We started with a nanobody of 113 residues, modelled against an SHSP domain-containing protein from Bacteria candidate phyla. All structures and binding outcomes here were computed, not measured. Numbering runs sequentially along each chain rather than following an antibody scheme.

The target: MKHSVSDLDNDYNVTQINVVFDEASELEDTALAIIHWQPLYDLYVTGDSVVVTIEIAGVAVRDFAIYLGREYLIIDGLRKSHDVFTSDCCTFHNIEIPYGRFNRKIDFPIPVEPRQYQYSVNHGILTLKLPCVKEKIIPVEEG

The starting nanobody: DVQLQASGGGSVQAGGSLRLSCVASQNLDDFMSLGWYRQVPGSQRERVALIYNGTATYAGSVEGRFTISRDNAKNSIYLQMNNLKPEDSAVYYCRAVRQRAYWGQGTQVTVSS

The nanobody sat across two main patches. Its Ser33, Leu50, Tyr52 and CDR3 gathered around the target's Asp107 to Ile110, while CDR2 residues 55 to 58 lay along the target's tail, from Glu135 to Ile138. The framework helped too, with Arg47 forming a salt bridge to the target's Glu135.

Each variant was built on the best design so far, the incumbent, and compared with it.

## Variant 1: A56I

We began in CDR2 with A56I. Ala56 made a backbone hydrogen bond with the target's Ile138. Carrying A56I, the binder formed a weaker predicted interaction than the incumbent. No reliable pose emerged, but a branched side chain may have crowded the pairing of the two backbones.

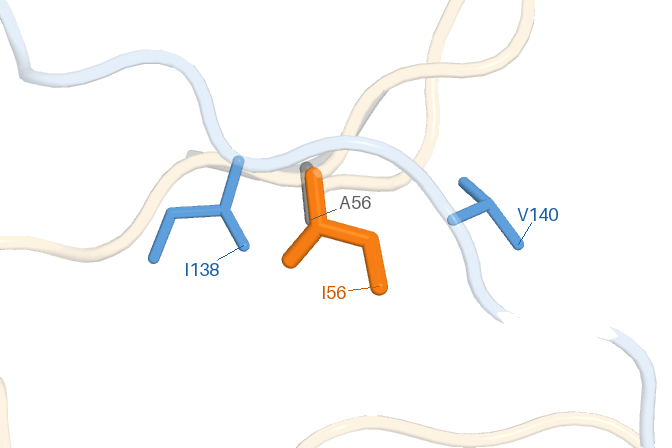
A56I near target Ile138 and Val140, with the old side chain gray, the new one orange and target residues blue. The close-ups each come from a single predicted structure, whose polar contacts are dashed; the description keeps to bonds found in a majority of the models.

## Variant 2: Y52R

Next came Y52R, replacing a CDR2 ring that rested on the target's Val45, Pro109 and Ile110. Predicted affinity following this edit turned out lower. The binder could not be placed with confidence. Those three partners are nonpolar, and probably offered little to a charged side chain.

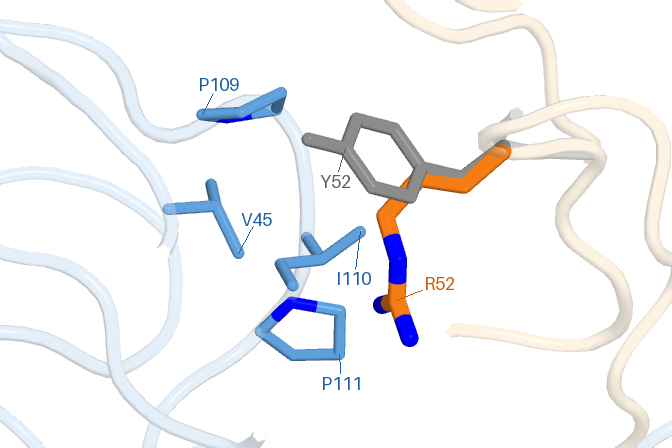
Y52R, laid onto the earlier pose, with target Val45, Pro109, Ile110 and Pro111.

## Variant 3: T57A and Y58R

Here two neighbours changed, T57A and Y58R. Thr57 had touched the target's Glu135 and Ile137, and Tyr58 its Ile138. For this pair, predicted binding went down. With the pose uncertain and both edits made together, neither could be singled out.

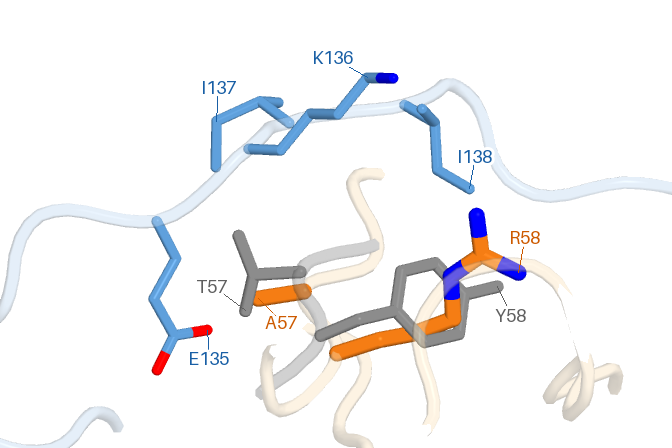
T57A and Y58R beside target Glu135 to Ile138.

## Variant 4: Y52K

Y52K returned to the tyrosine covering the target's Val45, Pro109 and Ile110. With lysine there, the modelled interaction was weaker than the incumbent's, and the pose was unresolved. Two positive residues had now fared alike, suggesting that this patch preferred a broad, uncharged ring.

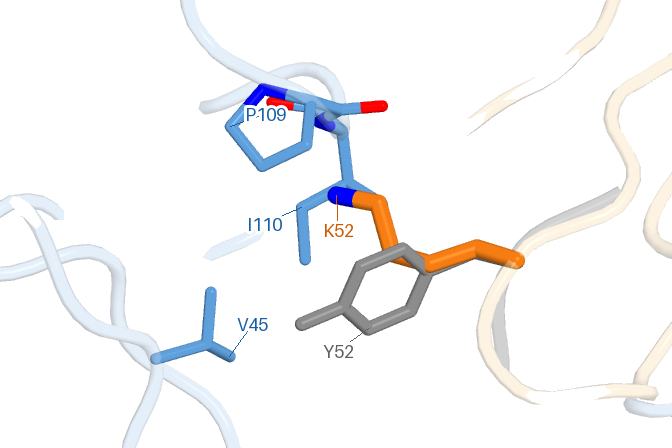
Y52K, laid onto the earlier pose, with target Val45, Pro109 and Ile110.

## Variant 5: A56I and T57E

This variant combined A56I, at the backbone link to the target's Ile138, with T57E, where threonine met its Glu135 and Ile137. Computed affinity came out lower, without a dependable pose. Since A56I had already lost on its own, we learned little about glutamate.

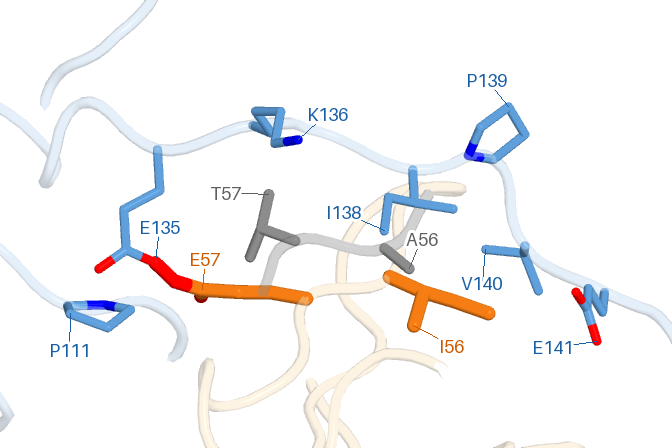
A56I and T57E with target residues including Glu135, Lys136 and Ile138.

## Variant 6: L50F, T57Q and R95Y

Then came L50F, T57Q and R95Y together. Leu50 had touched the target's Ile110, and Thr57 its Glu135 and Ile137, while Arg95 hydrogen-bonded to the backbone of its Glu71 and Phe108. With these three, predicted binding fell. No trustworthy pose was found. Crowding by two new rings was one possibility, and losing arginine's hydrogen bonds another.

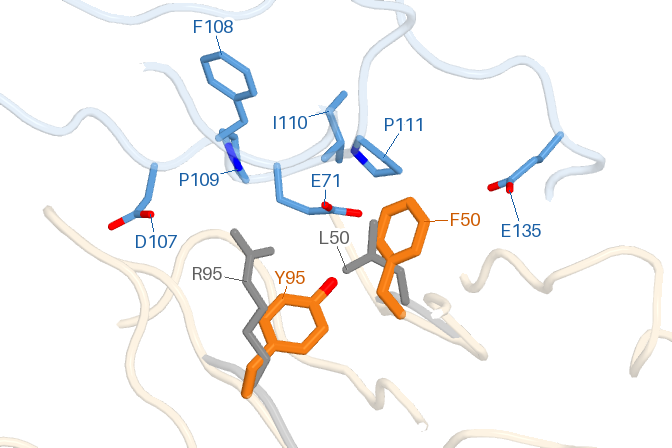
R95Y and L50F, laid onto the earlier pose, with target residues including Glu71, Phe108 and Ile110.

## Variant 7: V97W

We moved to CDR3 for V97W, where valine touched only the target's Pro109. Carrying V97W, the binder formed a stronger predicted interaction, and this became the incumbent.

Tryptophan spread over the target's Leu43, Asp107, Phe108 and Pro109, and hydrogen-bonded to the Asp107 backbone. Its large ring and NH donor apparently suited a nonpolar surface edged by exposed backbone. That seems to have outweighed the loss of Arg95's contacts with target Glu71 and Ser33's packing against target Pro109.

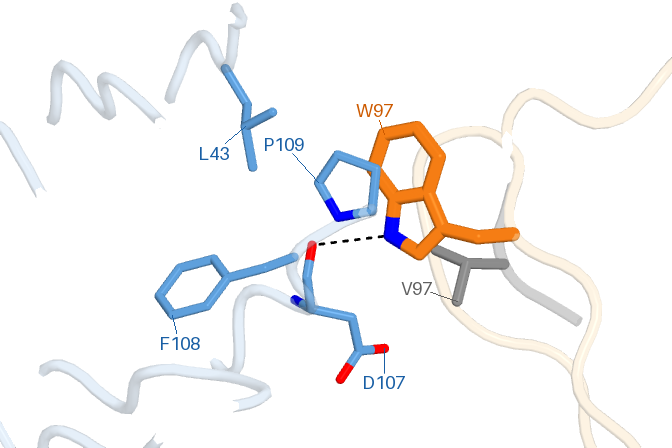
V97W with target Leu43, Asp107, Phe108 and Pro109.

## Variant 8: T57D and A101T

With Trp97 in place came T57D and A101T. Thr57 lay against the target's Glu135 and Ile137, and Ala101 touched its Asp107, bonding to it through the binder's backbone. Predicted affinity following the pair turned out higher, and both were carried forward.

Asp57 touched the target's Lys134 and Ile137 and hydrogen-bonded to the backbone of Glu135 and Lys136. Around it, the binder's Arg47, Tyr58 and Gly60 gained hydrogen bonds to the target's Val133, Lys136 and Glu135, respectively. Thr101 simply kept alanine's contacts. A short carboxylate accepts bonds from backbone NH groups well, so aspartate may have anchored the tail, though it was never tested alone.

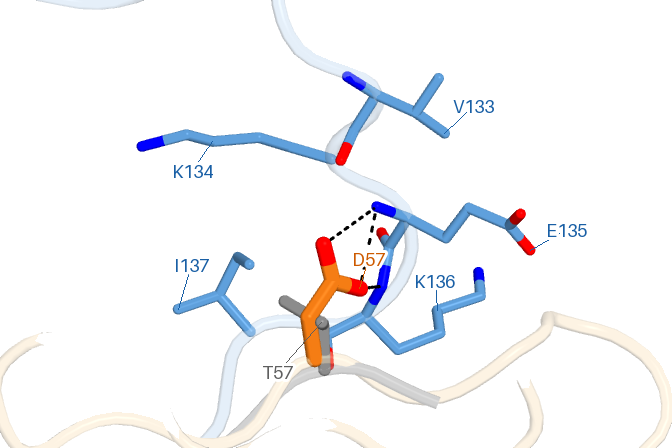
T57D beside target Val133 to Ile137.

## Variant 9: I51A, Y58A and R98Q

The next set was I51A, Y58A and R98Q. Ile51 leaned on the target's Val140, Tyr58 touched its Ile138 and paired with its Lys136 backbone, and Arg98 had no lasting partner. Here predicted binding went up, and all three joined the incumbent.

Ala51 only grazed Val140, Ala58 kept both of tyrosine's contacts, and Gln98 still had no steady partner. The binder's Ala56 now nestled against target Ile138, and its Ile68 touched target Val140 and paired with the Glu141 backbone. Meanwhile, binder Gly54 lost a backbone bond to Val140, and binder Glu63 lost contact with Lys136. Smaller side chains may have let the tail settle against the framework, but the credit belonged to the set.

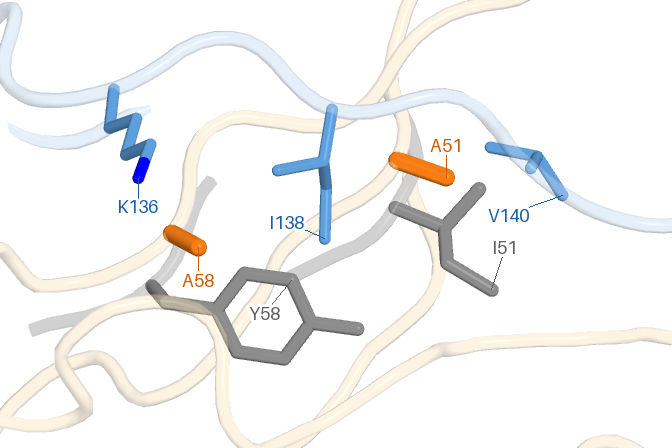
Y58A and I51A with target Lys136, Ile138 and Val140.

## Variant 10: S33T

In CDR1, S33T added a methyl group to a serine that hydrogen-bonded to the target's Pro109 backbone. Carrying it, the binder formed a far weaker modelled interaction than the incumbent.

Thr33 kept the bond and added packing against Pro109. But the binder's Tyr37 lost its hydrogen bond to target Glu71, and Asp57 lost its hold on target Lys134 and Glu135. Perhaps the methyl shifted the whole fit; the local contacts did not explain the drop.

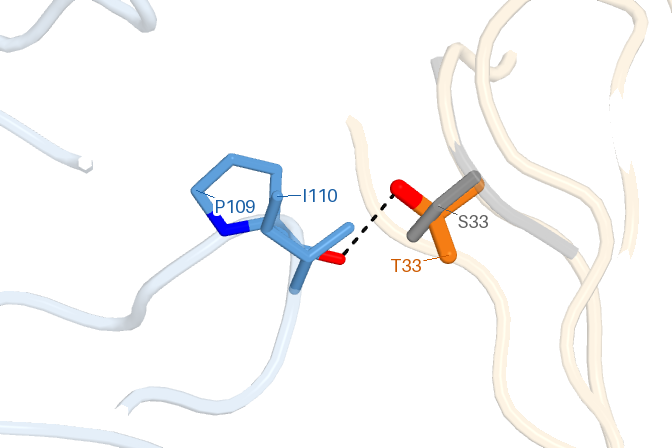
S33T with target Pro109 and Ile110.

## Variant 11: L50M

L50M changed the leucine resting on the target's Ile110. Computed affinity following it turned out much lower.

Methionine reached both Ile110 and Pro111, yet Asp57 again let go of target Lys134 and Glu135, and the binder's Arg47 lost its bond to the target's Val133 backbone. A longer side chain may have disturbed the seating of the tail, even while touching more nearby.

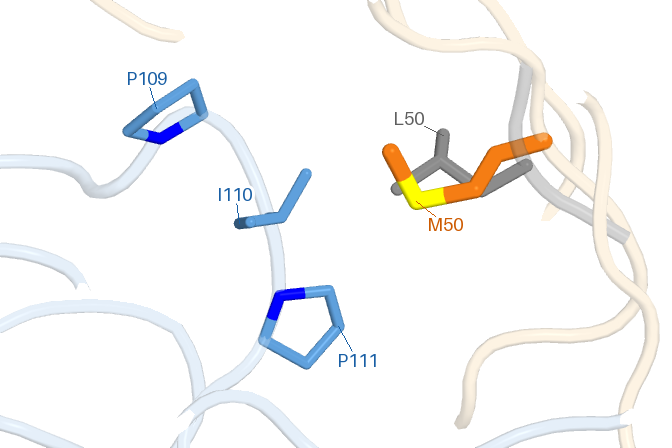
L50M with target Pro109, Ile110 and Pro111.

## Variant 12: T55A

T55A trimmed the threonine lying against the target's Ile137. With this edit, predicted binding went sharply down.

Ala55 left Ile137 and merely brushed target Val140. The binder's Asp57 also lost Ile137, and its Arg70 lost its packing against Val140. Threonine's branched side chain had probably helped hold this nonpolar stretch in place.

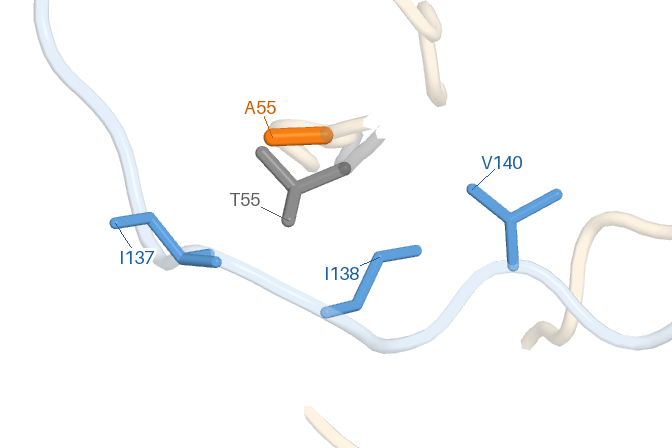
T55A with target Ile137, Ile138 and Val140.

## Variant 13: S33F and A51W

S33F and A51W replaced the serine bonded to the target's Pro109 backbone and the alanine skimming its Val140. With both, the predicted interaction was far weaker than the incumbent's, and no convincing pose remained. Phenylalanine could not supply serine's hydroxyl bond, and either ring might have been too large.

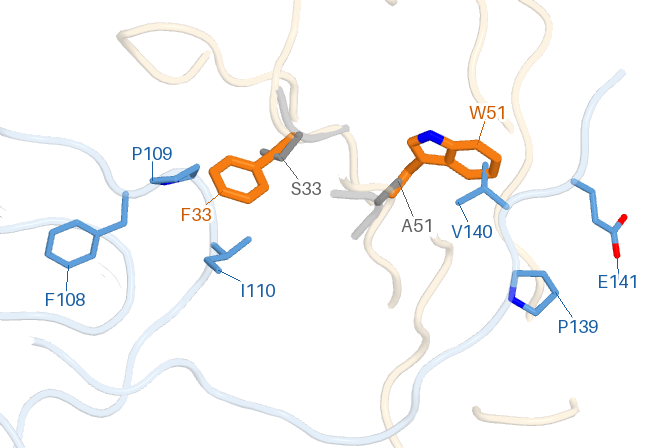
S33F and A51W, laid onto the earlier pose, with target residues including Pro109 and Val140.

## Variant 14: Y52S and D57Y

Next were Y52S and D57Y. Tyr52 covered the target's Val45 and Ile110, while Asp57 touched its Lys134 and Ile137 and bonded to the backbone between them. Expected affinity came out far lower, with the placement uncertain. Losing the ring, the carboxylate or both could have been responsible.

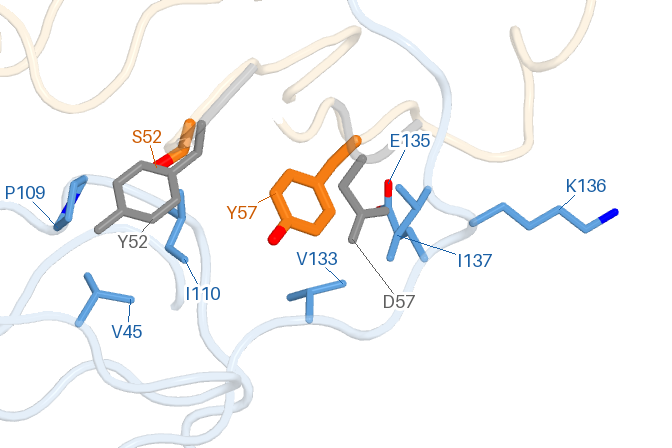
D57Y and Y52S with target residues including Val45, Ile110, Glu135 and Lys136.

## Variant 15: A51G and A56E

A51G and A56E changed the alanine grazing the target's Val140 and the alanine that touched and paired with its Ile138. For these two, predicted binding dropped steeply.

Gly51 still skimmed Val140, but Glu56 lost Ile138 and only brushed target Ile137. Asp57 also lost its bonds to the target's Glu135 and Lys136 backbone. As with isoleucine earlier, a larger residue at 56 may have upset the pairing, although glycine's flexibility could have contributed.

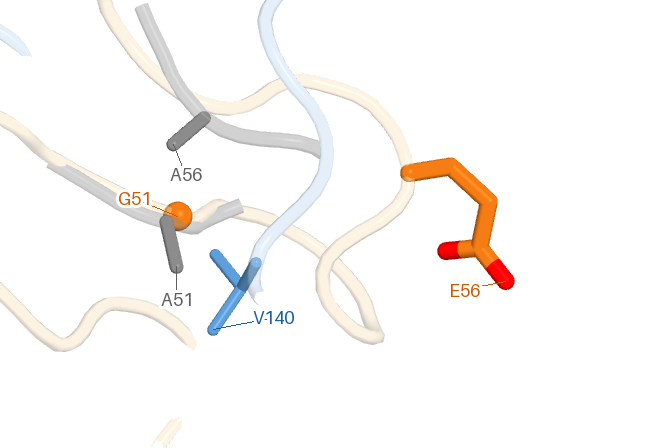
A56E and A51G near target Val140, with the old binder laid onto the new pose.

## What this target wants

The best design was variant 9, carrying I51A, T57D, Y58A, V97W, R98Q and A101T. It was predicted to bind far better than the start, with a confidently modelled interface.

Its sequence: DVQLQASGGGSVQAGGSLRLSCVASQNLDDFMSLGWYRQVPGSQRERVALAYNGTADAAGSVEGRFTISRDNAKNSIYLQMNNLKPEDSAVYYCRAWQQRTYWGQGTQVTVSS

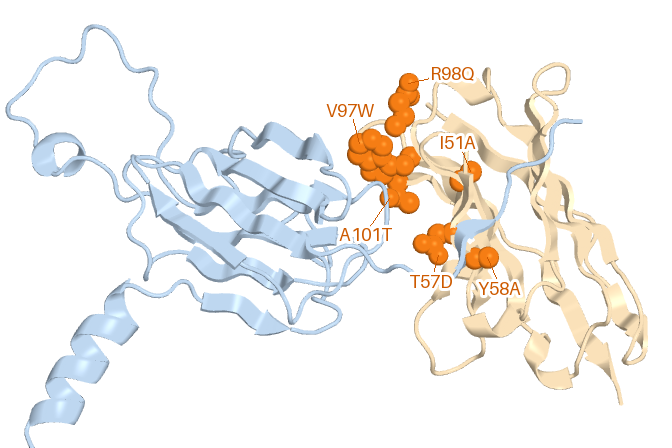
The final complex, with the target pale blue, the binder pale orange and side chains that differ from the start as orange spheres.

Around the target's Val45 and Asp107 to Ile110, the predictions favored nonpolar cover combined with hydrogen bonds to backbone. On the binder, that meant tryptophan at 97, tyrosine at 52, leucine at 50 and a small serine at 33, supported by Arg95.

Along the target's tail, they favored close backbone pairing through binder positions 56, 58, 68 and 70, with Arg47 bridging to target Glu135. Threonine at 55 and alanine at 56 suited the target's isoleucines. Aspartate at 57 and alanines at 51 and 58 were favored too, though only within combined edits.

The predictions argued against positive charge at 52, more bulk at 33 or 56, a longer side chain at 50 and trimming 55. They also warned against adding a local contact at the expense of the hydrogen bonds holding the tail.